The starting design is an antibody Fv that sits across helices and neighbouring loops of cystatin cpi-2, from the parasitic nematode Brugia malayi. All the structures and binding effects described here are predicted by computation, and none is measured.

Target sequence: LIHRREIPHMESKGQMQRGQVLLGGWQERSPEDNEILELLPSVLTKVNQQSNDEYHLMPIKLLNVSSQVVAGVKYKMEVQVARSECKKSASEQVNLKTCKKLEGHPDQVMTLEVWEKPWEDFLQVNILETKVLSSV

Starting design: VH: EVQLVQSGAEVKKPGASVKVSCKASGYIFILFNIHWVRQAPGQGLEWIGGIRLFDGKTIYRRKFQGRVTMTADTSTSTVYMELSSLRSEDTAVYYCARKRLYSLYYWGQGTLVTVSS VL: DVQVTQSPSSLSASVGDRVTITCRSSQSVLNSEGFYTLSWYLHKPGKAPQLLIYEGSNRASGVPDRFSGSGSGTDFTLTISSLQPEDFATYYCMQYYDGRLTFGQGTKVEIK

A model of the two together, with the target as the first chain:
Amino acid sequence: LIHRREIPHMESKGQMQRGQVLLGGWQERSPEDNEILELLPSVLTKVNQQSNDEYHLMPIKLLNVSSQVVAGVKYKMEVQVARSECKKSASEQVNLKTCKKLEGHPDQVMTLEVWEKPWEDFLQVNILETKVLSSV
Amino acid sequence: EVQLVQSGAEVKKPGASVKVSCKASGYIFILFNIHWVRQAPGQGLEWIGGIRLFDGKTIYRRKFQGRVTMTADTSTSTVYMELSSLRSEDTAVYYCARKRLYSLYYWGQGTLVTVSS
Amino acid sequence: DVQVTQSPSSLSASVGDRVTITCRSSQSVLNSEGFYTLSWYLHKPGKAPQLLIYEGSNRASGVPDRFSGSGSGTDFTLTISSLQPEDFATYYCMQYYDGRLTFGQGTKVEIK
């Protein structure tokens, strides 16, 4: 079973402790949740915009995820990614899920904070940590 | 589980109005926009308009401006589309759909509205 | 207003065929945030439309991998690599631009 990172529970308002006590708190989510998996390509688009690499990072596996309802939804995700053979200079749209992994490079695990406001088509991604996956 | 459940079929005369409901469940209602799309017999899909539930702001296809009104009731998680001054060419199946970013991921089952004299 | 032109309007094919449907928009599909704003839908009589491809090339949950989307600029293509009996339907592309949605005219895929 996936364990959840401990994040301090932040009450947004005094009224949040009533029958909706979990509103505004961090909740562990399934890495198999289709709504979250469907967001992952957009998240990786934003990650790749923050990279100097001529090759796209591609998603390998969502390792864990939690979410918090705020002004929108914040997600905290750990995503296993790999350097891919897909170049950022390509004129055709790249499908990150079907890129071939560039062999000879170790995978990485990125910890991401994702903020989505679906009603205004807003998506912000902050890279909190990147580590090489050497003990997989 | 995200679900959009629409009201039942309607039969109307020309000049009347129809109000179709779309009840949402399985997600936080005000975070997402709802759009309405119809298909007349033998025709393609046609966008009618949308409502941003966060603040109630609407946007309508120019063709429908002045005849369509979209509203919502947050207490019941229900969106309504009202189309007035009905004509026979408004006979169609009307769908509500939930938008996320740039696509319509979840659709209601459809509501047949028949306009006949 | 955005114009979205889909071709062909209909086609006849056999099970196992490779099918290609083209969508052209009067506006760039790639927006200033770096996202492709074009999606593809399948529609059968008596059923709700079903999202197949979102943001240009991503398969929606539960969509078989024989469906793929690709393209650049204003020109995008839906490909069905090996047509199956359940794939006979009408297909639509749709572009989001500035709060508005525009569907292509549709492509009816029929049994030959």

Numbering runs sequentially along each chain, and binder residues are labelled heavy or light. The first two heavy-chain loops gather around target P118 and W119, while the third sets basic side chains against target E35, E116 and D121. The light chain lies along the target helix from N34 to Q49 and reaches the loop around Q93. Each step makes one or more swaps in the incumbent, the best design so far.

## Step 1: Heavy 32, 99 and 100

Heavy F32V, K99R and R100Y together send computed binding far down. In the incumbent, heavy F32 rests on target P118 and heavy K99 pairs with target D121. Heavy R100 forms a salt bridge to target E116, touches L39, and hydrogen-bonds to Y75 and the E35 backbone. The variant cannot be placed reliably, so its contacts are unknown. Losing a ring and a positive charge could both matter, and the starting design stays.

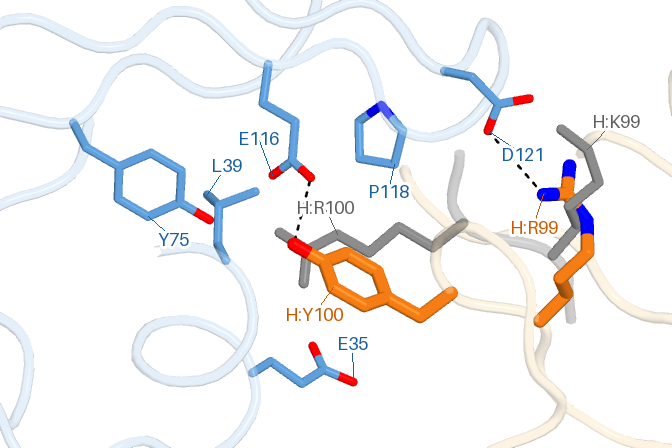
Heavy R100Y and K99R, with old side chains in gray, new ones in orange, and target residues including E35, E116 and D121 in blue. In every panel, a dashed line is a polar contact in that particular model; some don't hold up in repeat predictions, and the text doesn't count them.

## Step 2: Heavy 52

Heavy R52K leaves computed binding about level and is not kept. Lysine lies against target W119 as arginine does, which suggests that either long, basic side chain can cover this part of the indole ring.

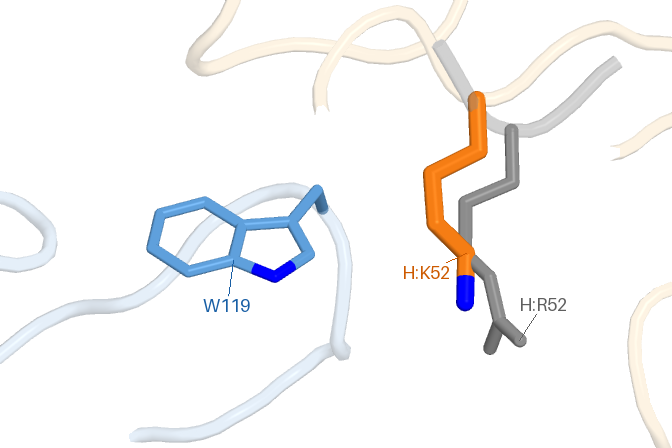
Heavy R52K beside target W119.

## Step 3: Heavy 105 and light 33

Heavy Y105H with light E33N is expected to help slightly. The histidine hydrogen-bonds to target E38, where tyrosine only leans against it. Light N33 gives up the salt bridge to target K46, but its backbone now bonds to K46 as well as Q49. Heavy R100 also gains a salt bridge to target E35. Better polar pairing may explain the gain, though neither swap can be credited alone. Both are carried forward.

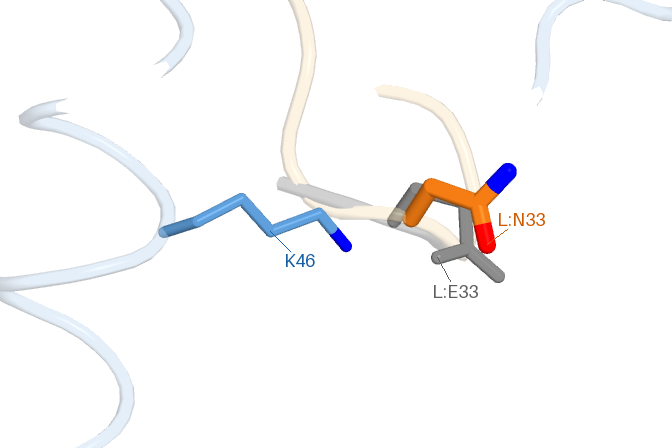
Light E33N beside target K46.

## Step 4: Heavy 30 and 54, light 56

With heavy I30T, heavy F54R and light G56A, computed binding goes up slightly. Heavy T30 leaves target Q20 and just grazes W119, heavy R54 takes over the phenylalanine's contact with W119, and light A56 has no lasting partner where glycine brushes target Q93. The binder shifts, losing several hydrogen bonds to target Q93 and N95, gaining one from light G69 to N95, and bringing light R59 near target K97. These contacts do not clearly explain the gain. All three swaps enter the incumbent.

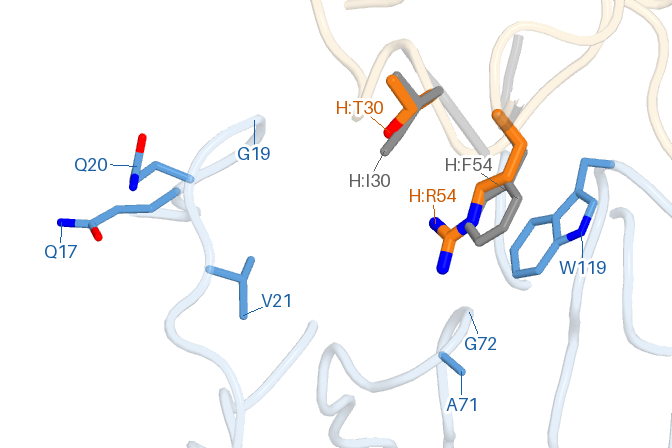
Heavy F54R and I30T with target residues including Q20, A71 and W119.

## Step 5: Heavy 54 and light 61

Heavy R54I and light S61H make little difference to computed binding. Isoleucine still meets target W119, and histidine keeps the serine's hydrogen bond and close contact with target N34. Each replacement appears to do the same job as before, and the incumbent stands.

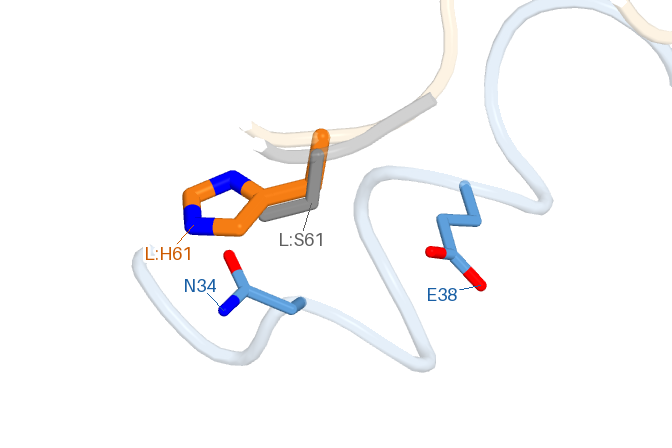
Light S61H with target N34 and E38.

## Step 6: Light 59

Computed binding goes up with light R59Q. The arginine sits close to target K97, placing two positive charges together, whereas the neutral glutamine only brushes target N95. Relief of that repulsion is a likely contributor. Light S57 also regains its hydrogen bond to target Q93 and heavy L101 settles against target L39, although light G69 loses its bond to N95. This variant becomes the incumbent.

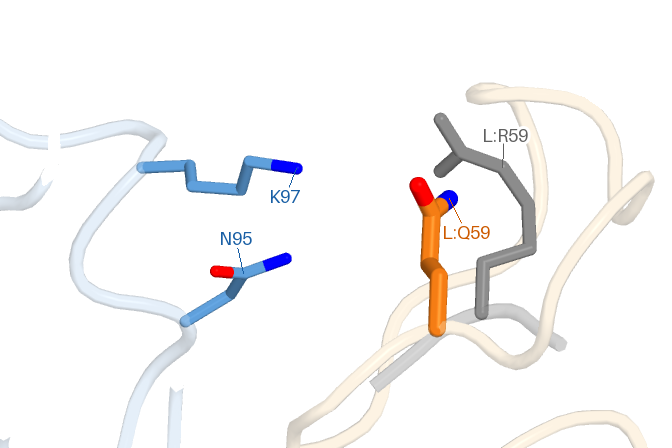
Light R59Q with target N95 and K97.

## Step 7: Heavy 54

Heavy R54F, a return to the starting residue, probably lowers computed binding. The ring keeps contact with target W119, and the residue adds packing and a backbone hydrogen bond at target G19. However, heavy L101 leaves target L39, and light S57 loses its packing against target Q93 and V94. The new contacts may not repay those losses, and arginine stays.

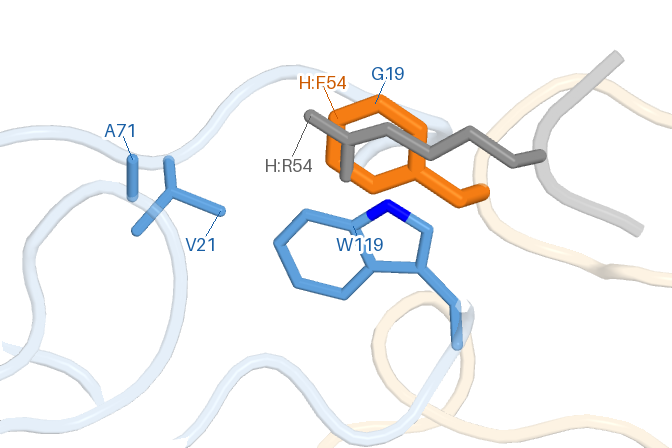
Heavy R54F among target G19, V21, A71 and W119.

## Step 8: Light 57

Light S57F is expected to hurt and is dropped. Serine fits closely against the target loop, hydrogen-bonding to Q93 and the V94 backbone. Phenylalanine lies on target V94 and N95 instead, with a backbone bond to N95, while light G71 loses its backbone pairing with Q93. A bulky ring without a hydroxyl seems to disturb this polar fit.

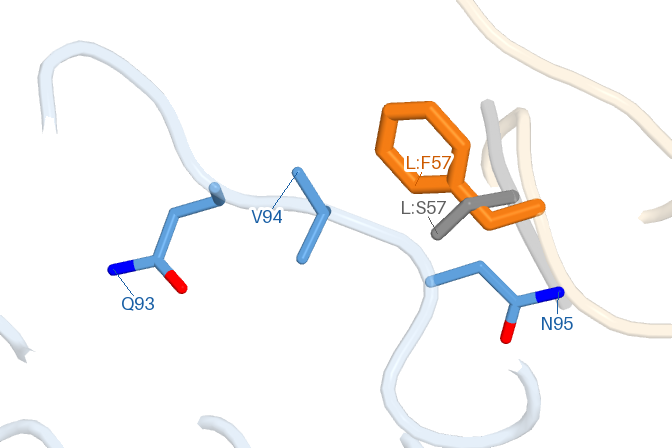
Light S57F against target Q93, V94 and N95.

## Step 9: Light 55

After light E55S, computed binding is essentially unchanged. Glutamate hydrogen-bonds to target S42, while the shorter serine merely skims target Q93. That bond appears dispensable, or is offset by changes such as a new bond from light Q59 to target K97. The incumbent keeps glutamate.

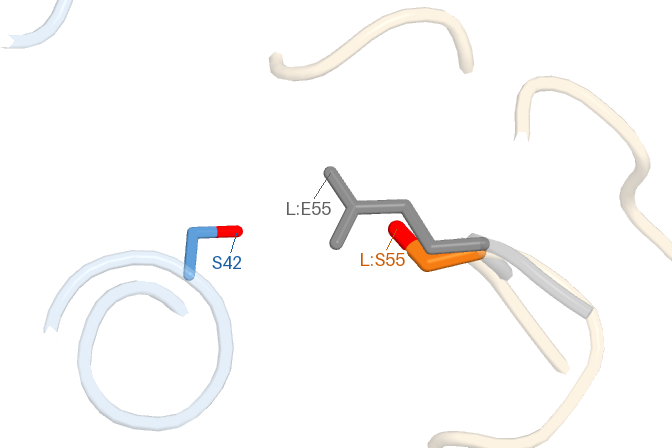
Light E55S beside target S42.

## Step 10: Heavy 33

Heavy N33F takes computed binding down slightly. Asparagine both touches target W119 and hydrogen-bonds to its backbone, whereas phenylalanine offers only the packing. Nearby, heavy L31 loses contact with target G72. The large ring may sit less comfortably in this cluster, and the swap is set aside.

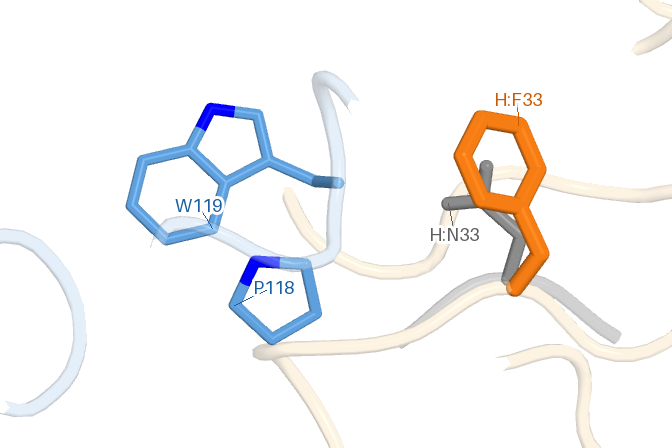
Heavy N33F with target P118 and W119.

## Step 11: Heavy 54 and 99, light 59

The combination of heavy R54F, heavy K99S and light Q59L is expected to hurt. Heavy F54 keeps target W119 and adds I2, E6 and I7, while light L59 stays as marginal to target N95 as glutamine is. Heavy S99 loses the salt bridge to target D121 and finds no stable replacement. That lost charge pair is a plausible cause, but heavy R54F is already suspect on its own. None of the swaps is kept.

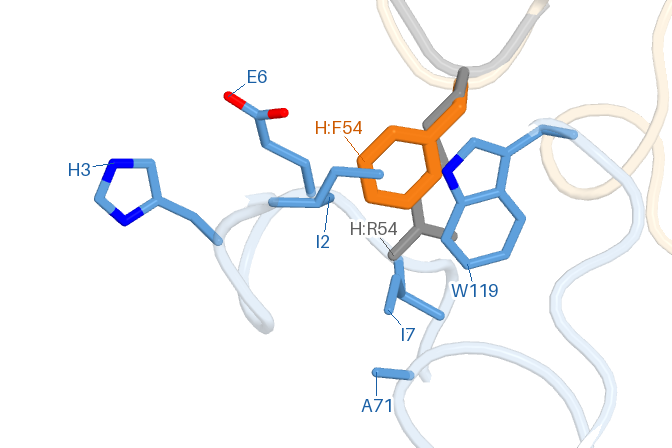
Heavy R54F with target residues including I2, E6, I7 and W119.

## Step 12: Light 35

Computed binding holds about steady with light F35H. Histidine covers target S42, T45 and K46 as phenylalanine does and adds a hydrogen bond to K46, although heavy H105 loses its bond to target E38. Either flat ring seems to suit this helix face, and the incumbent is unchanged.

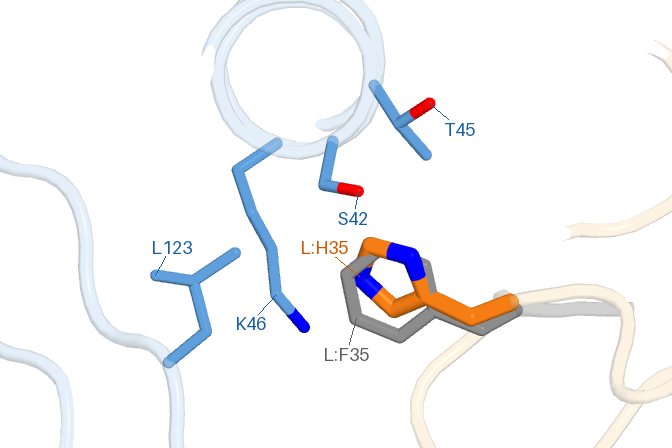
Light F35H with target S42, T45, K46 and L123.

## Step 13: Heavy 31 and light 54

Pairing heavy L31R with light Y54H brings computed binding down. Heavy R31 preserves the packing and backbone bond at target W119, trading G72 for V73 and P118. Light H54 moves to target P41, abandoning the tyrosine's packing on target E38 and its hydrogen bond to that backbone. The binder shifts, and new salt bridges from heavy R98 and R100 to target E38 apparently fail to compensate. Either swap could be responsible, and both are discarded.

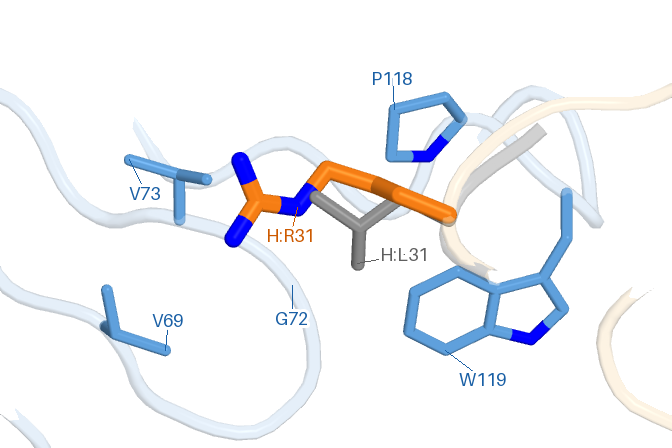
Heavy L31R among target V69, G72, V73, P118 and W119.

## Step 14: Heavy 33 and 54

Heavy N33I plus heavy R54M is expected neither to help nor to hurt appreciably. Both new side chains lie against target W119, although isoleucine lacks the asparagine's hydrogen bond to its backbone. This suggests that the bond is not essential, and that shape may account for the small cost of phenylalanine at heavy 33. The incumbent remains.

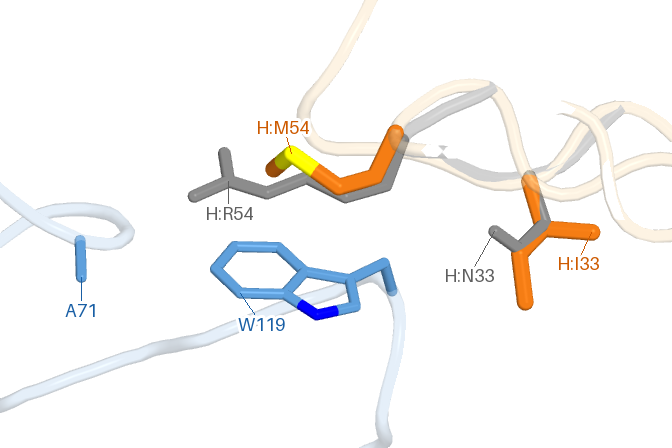
Heavy N33I and R54M with target A71 and W119.

## Step 15: Heavy 32

With heavy F32V alone, computed binding goes down sharply. Phenylalanine rests against target P118, a favorable pairing of aromatic and proline rings, but valine makes no persistent contact. Heavy L31 and N33 also lose their hydrogen bonds to the target W119 backbone, so the ring seems to hold its whole loop in place. The swap is rejected, and it could account for much of the loss in step 1.

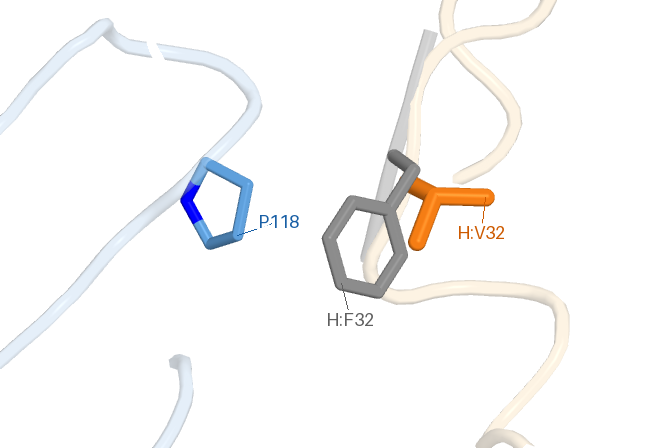
Heavy F32V beside target P118.

## Step 16: Light 33 and 59

Light N33E and Q59R, which restore two starting residues, are expected to hurt. Glutamate recovers the salt bridge to target K46 but loses the backbone bond to it. Arginine makes only glancing contact with target N95 and T98, so repulsion from K97 is not evident here. Heavy I28 and L101 also lose their contacts with target V69 and L39, respectively. The result agrees with step 6 without separating the two swaps, and neither is kept.

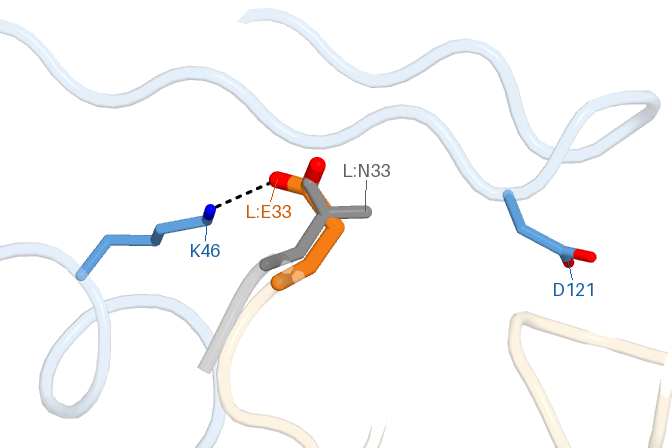
Light N33E with target K46 and D121.

## What the predictions favor

The best design is the incumbent from step 6, carrying heavy I30T, F54R and Y105H with light E33N, G56A and R59Q. Its computed binding is far above that of the start, and its interface is modelled with confidence.

Final design: VH: EVQLVQSGAEVKKPGASVKVSCKASGYIFTLFNIHWVRQAPGQGLEWIGGIRLRDGKTIYRRKFQGRVTMTADTSTSTVYMELSSLRSEDTAVYYCARKRLYSLHYWGQGTLVTVSS VL: DVQVTQSPSSLSASVGDRVTITCRSSQSVLNSNGFYTLSWYLHKPGKAPQLLIYEASNQASGVPDRFSGSGSGTDFTLTISSLQPEDFATYYCMQYYDGRLTFGQGTKVEIK

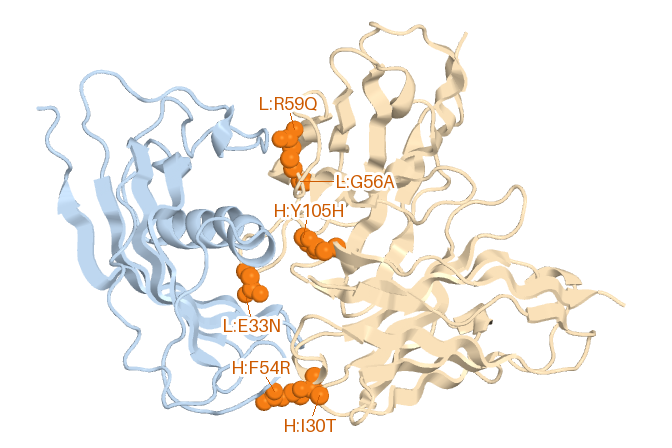
The whole final complex, with the target in pale blue, the binder in pale orange, and side chains that differ from the start as orange spheres.

The predictions favor a binder that closely surrounds target P118 and W119. The clearest preference is for the aromatic ring of heavy F32, which appears to support the neighbouring hydrogen bonds to the target backbone. The rim around target W119 is more tolerant: heavy 52 accepts arginine or lysine and, in combined swaps, heavy 33 accepts isoleucine and heavy 54 isoleucine or methionine. Phenylalanine is slightly disfavored at heavy 33 and probably disfavored at heavy 54.

The target's acidic E35, E116 and D121 are met by basic heavy R98, K99 and R100, and target E38 by hydrogen bonds from heavy H105 and light Y54. These look worth preserving, though the evidence comes only from contacts and combined swaps.

On the light chain, the predictions favor a small polar residue at 57 and neutral glutamine over arginine at 59, near target K97, while either phenylalanine or histidine serves at 35. They argue against shrinking heavy 32, putting a bulky ring at light 57, or assuming that an added salt bridge or peripheral contact will repay disruption elsewhere in the interface.